# Fitting a nanobody to a bacterial nucleotidyltransferase domain

The surface this nanobody covers combines the target's N-terminal loop, the helix that follows, and a strand near the C-terminus. The target is a bacterial polymerase beta nucleotidyltransferase domain-containing protein, possibly just one domain of it.

Target sequence: MKYGLPINTLVKIQNVFAQHPEVEQVLLYGSRAKGNYKPGSDIDLTILGSDANEQLLSLLLTQLDDLNTPYLMDVSLYSQIDSVDLKKHIDNYGQVFYSRSLK

Starting nanobody: QVQLQESGGGLVQAGGSLRLSCTTSGLISSILLVSWFRQAPGEEREFVGAILPQVDATDYADSVKGRFTISRDNAKNTFYLQMNSLKTEDTAVYYCAAPEYVTGLSASDFDYWGQGTQVTVSS

Predicted structure:
Amino acid sequence: MKYGLPINTLVKIQNVFAQHPEVEQVLLYGSRAKGNYKPGSDIDLTILGSDANEQLLSLLLTQLDDLNTPYLMDVSLYSQIDSVDLKKHIDNYGQVFYSRSLK
Amino acid sequence: QVQLQESGGGLVQAGGSLRLSCTTSGLISSILLVSWFRQAPGEEREFVGAILPQVDATDYADSVKGRFTISRDNAKNTFYLQMNSLKTEDTAVYYCAAPEYVTGLSASDFDYWGQGTQVTVSS
Repeated sequence: MKYGLPINTLVKIQNVFAQHPEVEQVLLYGSRAKGNYKPGSDIDLTILGSDANEQLLSLLLTQLDDLNTPYLMDVSLYSQIDSVDLKKHIDNYGQVFYSRSLK
Repeated sequence: QVQLQESGGGLVQAGGSLRLSCTTSGLISSILLVSWFRQAPGEEREFVGAILPQVDATDYADSVKGRFTISRDNAKNTFYLQMNSLKTEDTAVYYCAAPEYVTGLSASDFDYWGQGTQVTVSS
């Protein structure tokens, strides 16, 4: 278990991202990244990739929903986040959830 | 195509420790899941534990939880199974495995297997 999520849930979500070359990296942020989550907390994810666009995001949201997990997922494109405070939070507390090139 | 090779098996006394290695080759891209399995004579392969290297999340079978630890060294393309407080019932051939697609944690969900390494725990 990691971030309060079962390993099966984590790997299913990662597998969705792995199928799309436009996804270069995914960051987890919010309470699950900070460690102060509740059992019902959302899974907050943001996508990095120069070729990641809104059409890709729409497809990813459909594929993630099809996993039928009991969690609400908030998924965004990092480049389209307007809030300075949110970007600071992600930059300070974001955890790598998926990377196309594991380091 | 992923190639896997286990090493580090051998004979050890009960209560002892042993570290197995799983070296990966032929793949440069990210690996999402690696699992350890074991098989005693006349039995089916049994899940031992798994690691998601992207987040270092681990999971273990109840029979080994607290005694076995999975880790990785990305620079060496190697996964480890540290086995402590070994018991005679841990005697088995140990395998590392990886899937082409992640569908589950059952042995049938895994596509790439090493040859196995024998671990024998004597009393």

All structures and outcomes here are computed, and none has been tested experimentally. Numbering is sequential along each chain, with no antibody scheme. Substitutions are always in the nanobody, and each candidate is built on and compared with the best design so far.

## L32H

Problem: L32, in CDR1, rests against target Q14, N15 and Y98. How does histidine fare there?

Solution: The candidate ranks lower. H32 only grazes target Q14, Y98, S99 and R100. Although binder V102 gains a backbone hydrogen bond to target N15, the polar ring probably fits less snugly than leucine.

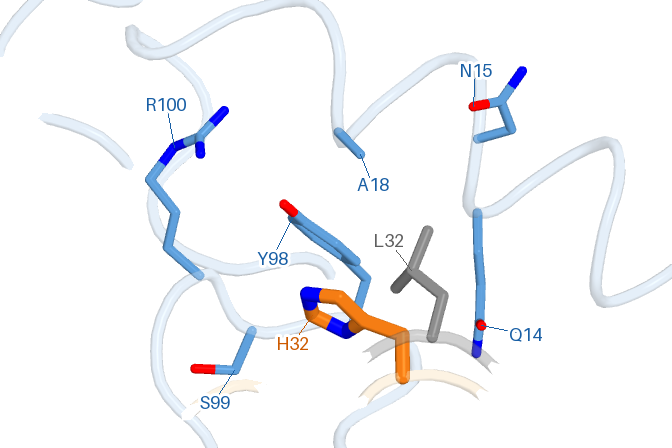
L32H near target Q14, N15 and Y98, with the old side chain gray, the new one orange and target residues blue. Each close-up shows one of several predicted models, with close polar atoms joined by dashes; the discussion ignores those that don't recur across predictions.

## S30G/V55Y

Problem: S30, in CDR1, has no stable contact. V55, in CDR2, touches target Y3 and F97 and hydrogen-bonds through its backbone to K2. What do glycine and tyrosine bring?

Solution: A large predicted loss, with no reliable binding pose. Tyrosine may be too bulky, though the glycine could contribute.

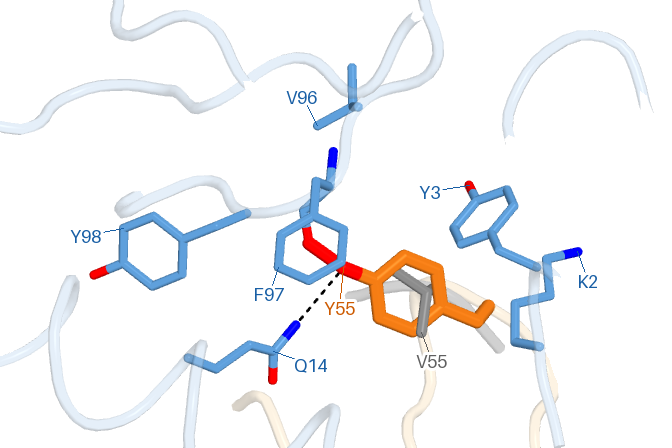
V55Y with target K2, Y3 and F97.

## Q54R/L105V

Problem: Q54, in CDR2, lies against target Y98, S99 and L102 and hydrogen-bonds to the S99 backbone. L105, in CDR3, brushes target I7 and N8. Do arginine and valine help?

Solution: The pair is predicted to diminish binding. R54 hydrogen-bonds to target Y98 and, backbone to backbone, to S99. However, V105 has no lasting contact and binder L32 loses target Y98, which may offset those bonds.

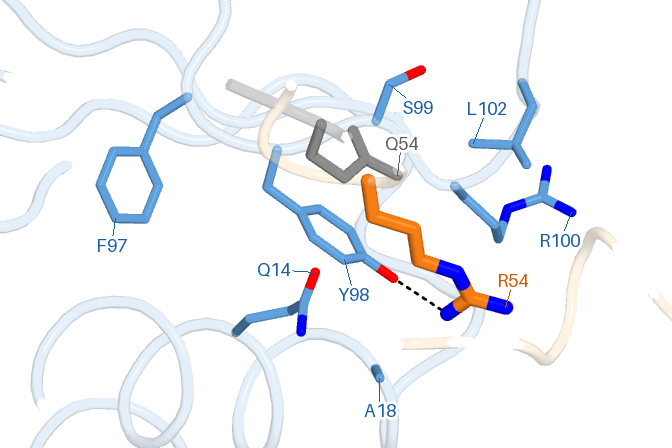
Q54R with target Y98, S99 and L102.

## Y101W

Problem: Y101, in CDR3, just reaches target N15. Does a larger ring matter?

Solution: The ranking is essentially unchanged. W101 settles against target Q19, a contact that apparently adds little.

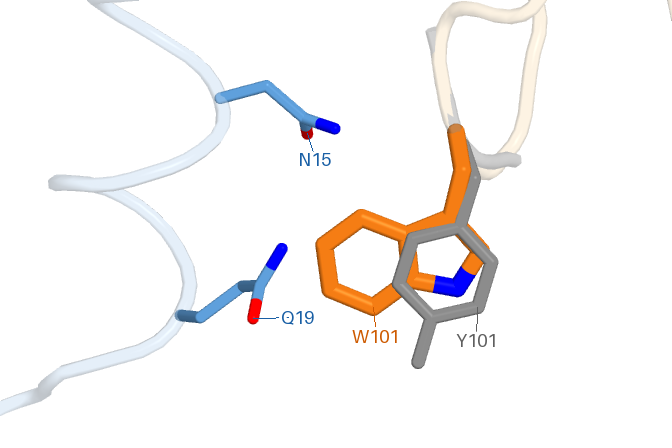
Y101W with target N15 and Q19.

## L32M/L52Q

Problem: L32 meets target Q14, N15 and Y98, while L52, in CDR2, covers target I7, L10 and V11. Can methionine and glutamine replace them?

Solution: This candidate is less likely to bind, by the model. M32 retains only target Q14. Q52 hydrogen-bonds to Q14 but loses L10, and a polar amide probably suits this greasy patch poorly. Either substitution could be responsible.

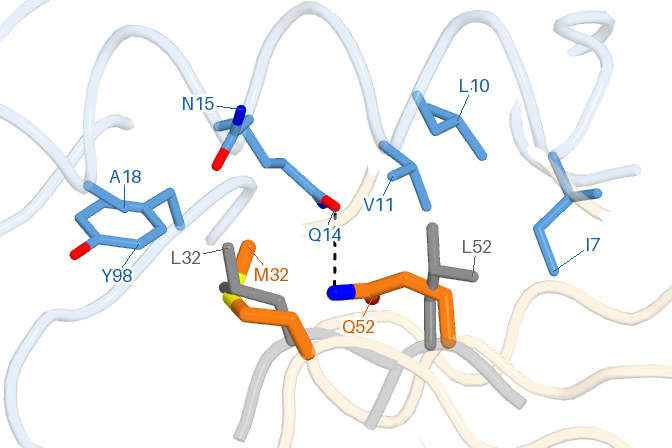
L32M/L52Q with target I7, L10, V11, Q14 and Y98.

## S30T

Problem: S30 makes no consistent contact. What does threonine's extra methyl do?

Solution: Predicted binding stays about level. T30 merely skims target R100, suggesting a peripheral position.

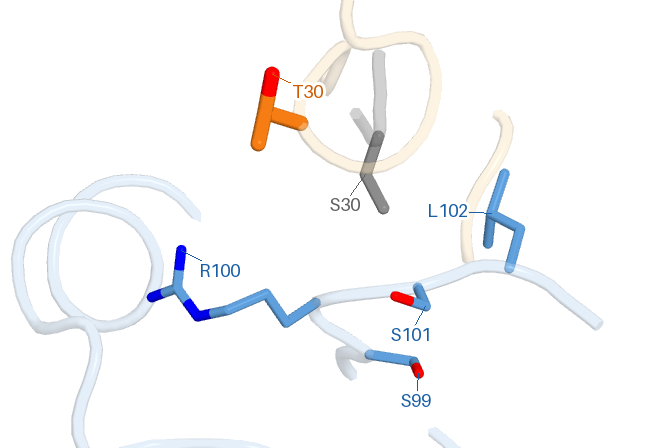
S30T near target R100.

## T58Q/D59N

Problem: In CDR2, T58 shares a backbone hydrogen bond with target M1, and D59 leans on target I7. How do glutamine and asparagine compare?

Solution: They are predicted to destabilize the complex. The M1 bond disappears, Q58 only brushes target I7, and N59 has no steady partner. This stretch seems to loosen its grip, even as binder V102 gains a backbone bond to target N15.

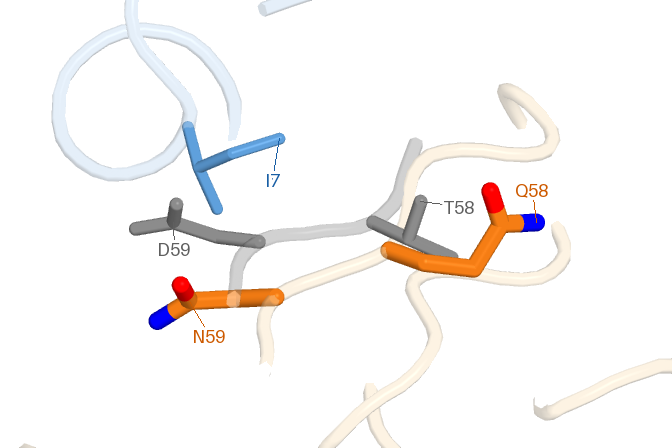
T58Q/D59N near target I7.

## D59Y

Problem: D59 sits against hydrophobic target I7. What happens with tyrosine alone?

Solution: The candidate ranks far lower, and the model cannot place it confidently. The ring may simply lack room.

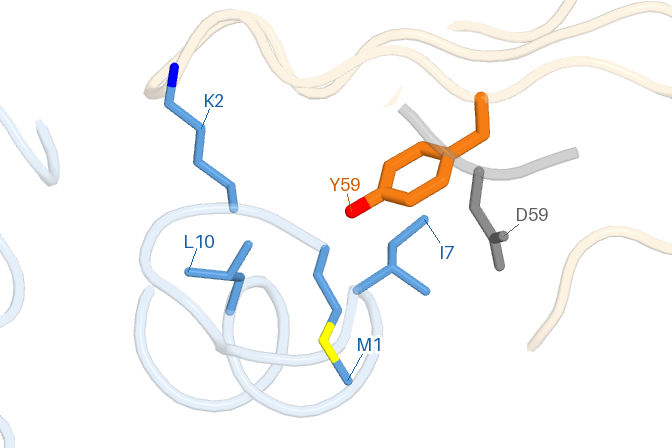
D59Y with target M1, K2, I7 and L10.

## Q54F/G104D

Problem: Q54 contacts target Y98, S99 and L102, while G104, in CDR3, has no regular partner. What follows from phenylalanine and aspartate?

Solution: The result is a predicted loss. F54 keeps those neighbors but drops the hydrogen bond to target S99, and D104 hardly reaches target N8. The missing bond or the added charge could matter.

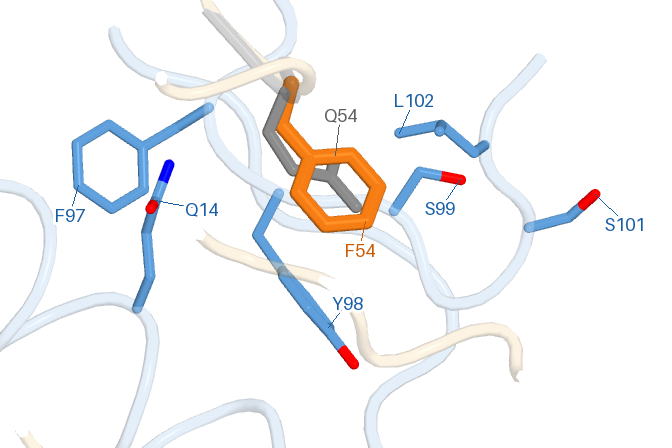
Q54F with target Y98, S99 and L102.

## V55Y/L105Y

Problem: V55 meets target K2, Y3 and F97, and L105 lightly touches target I7 and N8. How does tyrosine at both positions perform?

Solution: Binding is predicted to diminish sharply, and no dependable pose emerges. The substitution shared with S30G/V55Y casts suspicion on Y55, without isolating it.

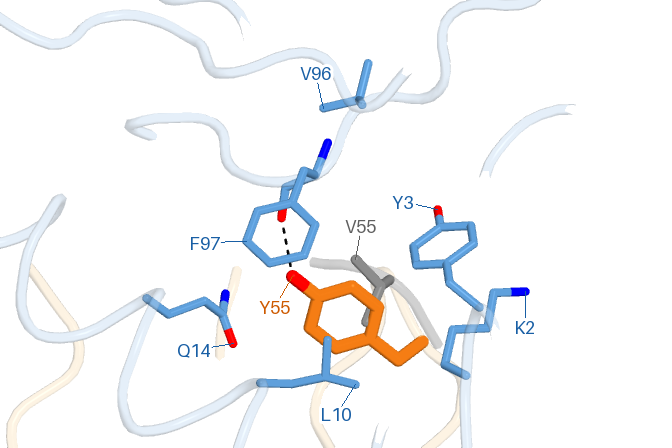
V55Y with target K2, Y3, L10 and F97.

## Q54A/V102Y

Problem: Q54 hydrogen-bonds to target S99, and V102, in CDR3, touches target V11. What if the first shrinks and the second grows?

Solution: The candidate ranks about the same. A54 makes only faint contacts, while Y102 hydrogen-bonds to target N8 and spreads over V11, K12 and N15. The effects may cancel, or both may be small.

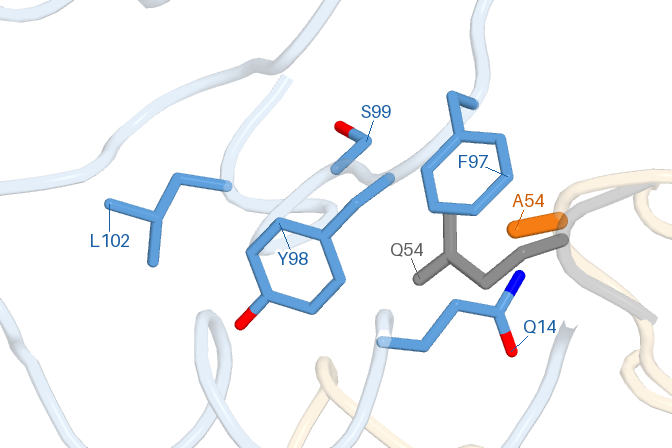
Q54A with target F97, Y98 and S99.

## V55I

Problem: V55 nestles against target Y3 and F97, its backbone bonded to K2. What does one more carbon change?

Solution: It is predicted to stabilize the complex greatly, making this the best design so far. I55 preserves the K2 bond and F97 contact, and trades Y3 for L10. Isoleucine probably fills the hydrophobic space between the target's helix and strand more completely.

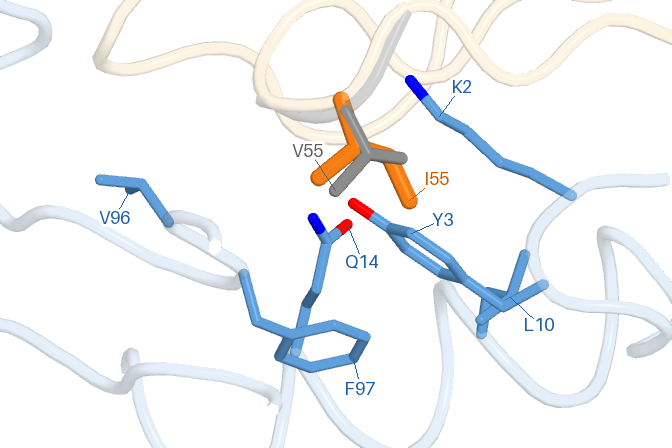
V55I with target K2, Y3, L10 and F97.

## I51L

Problem: With V55I carried forward, I51 in CDR2 only skims target I7. Does its isomer leucine differ?

Solution: The model sees no real difference. L51 makes the same glancing contact, and I51 stays.

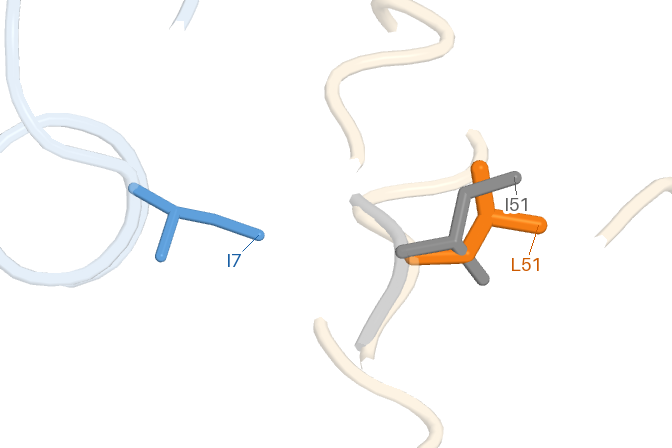
I51L near target I7.

## I55Y/Y101T

Problem: I55 touches target L10 and F97, and Y101 now rests on target Q19. How do tyrosine and threonine fare?

Solution: The candidate is far less likely to bind, by the model. Y55 contacts target K2, L10, Q14 and F97 and hydrogen-bonds to the F97 backbone, but the K2 bond goes. Binder L32 loses target N15 and Y98, and T101 only grazes N15. The bulky ring may push the nanobody out of position.

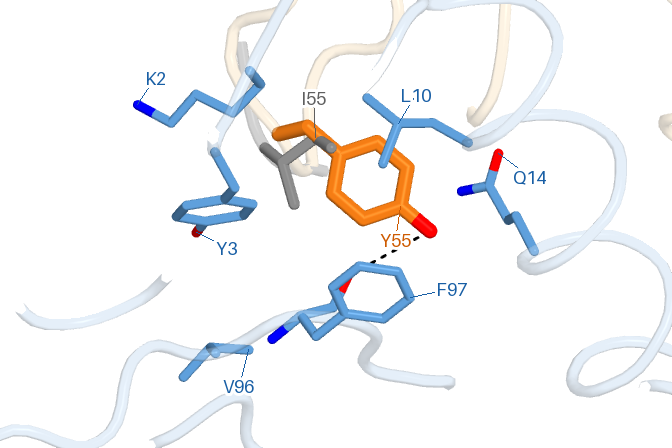
I55Y with target K2, L10, Q14 and F97.

## L52P/G104A

Problem: L52 covers target I7, L10 and V11, while G104 brushes target N8. What do proline and alanine do?

Solution: They bring a steep predicted loss and leave the pose uncertain. Proline may distort CDR2 and uncover the hydrophobic patch, though alanine's share is unknown.

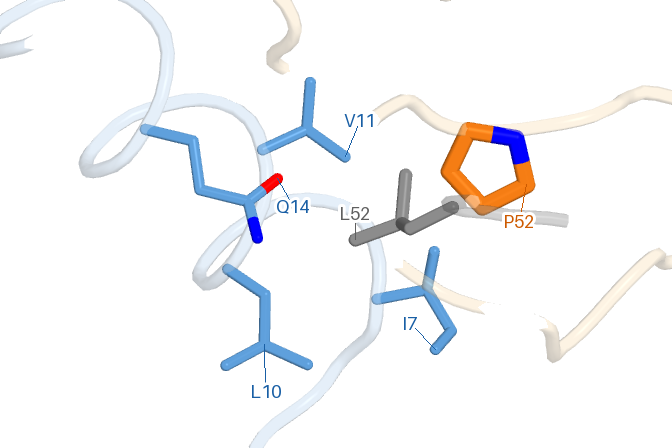
L52P with target I7, L10 and V11.

## Y101H/V102A

Problem: Y101 lies on target Q19, and V102 on target V11. What comes of making both smaller?

Solution: The pair is predicted to boost binding and joins V55I in the best design so far. H101 hydrogen-bonds to target Q19, while A102 still touches V11. The new bond is a plausible reason, but neither substitution is tested alone.

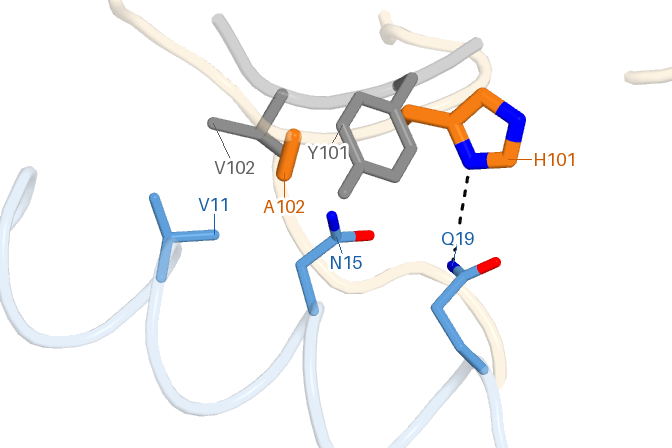
Y101H/V102A with target V11, N15 and Q19.

## L52V/I55T

Problem: L52 and I55 both reach target L10, and I55 also meets F97. Can the shorter valine and threonine serve?

Solution: This candidate ranks much lower. V52 keeps target I7 and V11, and T55 keeps the backbone bond to K2, but neither holds L10, and the F97 contact goes. The lost hydrophobic packing is the likely cause.

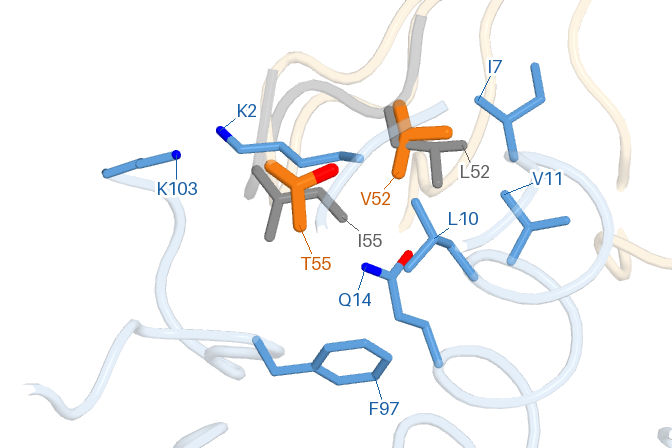
L52V/I55T with target I7, L10, V11 and F97.

## S30R/Q54N

Problem: S30 now grazes target S101, while Q54 touches target Y98 and bonds to the S99 backbone. What do arginine and asparagine change?

Solution: They are predicted to destabilize the complex severely. N54 retains both interactions and adds target L102, but R30 lands near target R100. Repulsion between the positive charges may explain the loss, though N54 cannot be excluded.

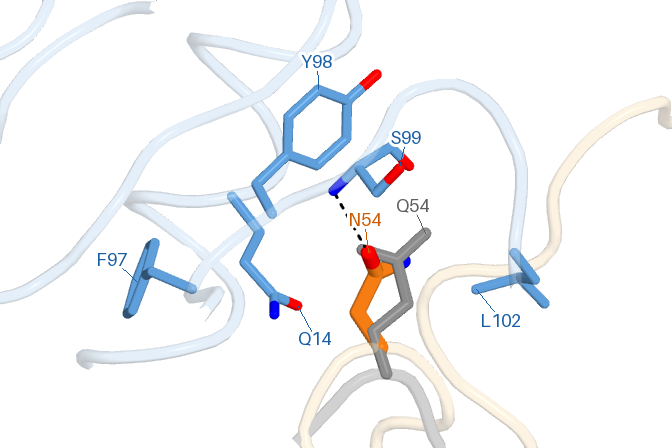
Q54N with target Y98, S99 and L102.

## The final design

The best design overall is V55I/Y101H/V102A. It ranks far higher than the starting nanobody, with a confidently predicted interface.

Final sequence: QVQLQESGGGLVQAGGSLRLSCTTSGLISSILLVSWFRQAPGEEREFVGAILPQIDATDYADSVKGRFTISRDNAKNTFYLQMNSLKTEDTAVYYCAAPEHATGLSASDFDYWGQGTQVTVSS

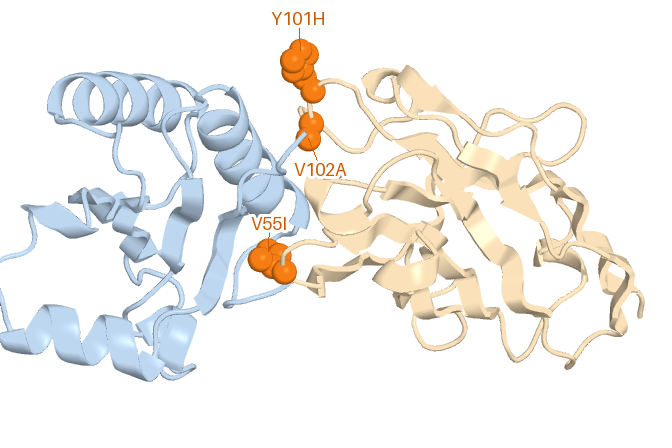
The final complex, with the target pale blue, the nanobody pale orange and the substituted side chains as orange spheres.

## What this target wants

The predictions favor medium-sized aliphatic side chains at the center: binder L52 over target I7, L10 and V11, I55 against target L10 and F97, and L32 against target Q14, N15 and Y98. Isoleucine at 55 is the only gain traced to a single substitution.

Around them, the favored design hydrogen-bonds from the binder's I55 and T58 backbones to target K2 and M1, and keeps binder D59 beside target I7. Binder Q54 bonds to target S99, although alanine is tolerated when paired with V102Y. In CDR3, the model prefers H101 and A102 together, facing target Q19 and V11.

The predictions argue against histidine at 32 and tyrosine at 59. Evidence from paired substitutions also disfavors tyrosine or threonine at 55, proline or a shorter or polar residue at 52, and a positive charge at 30 beside target R100.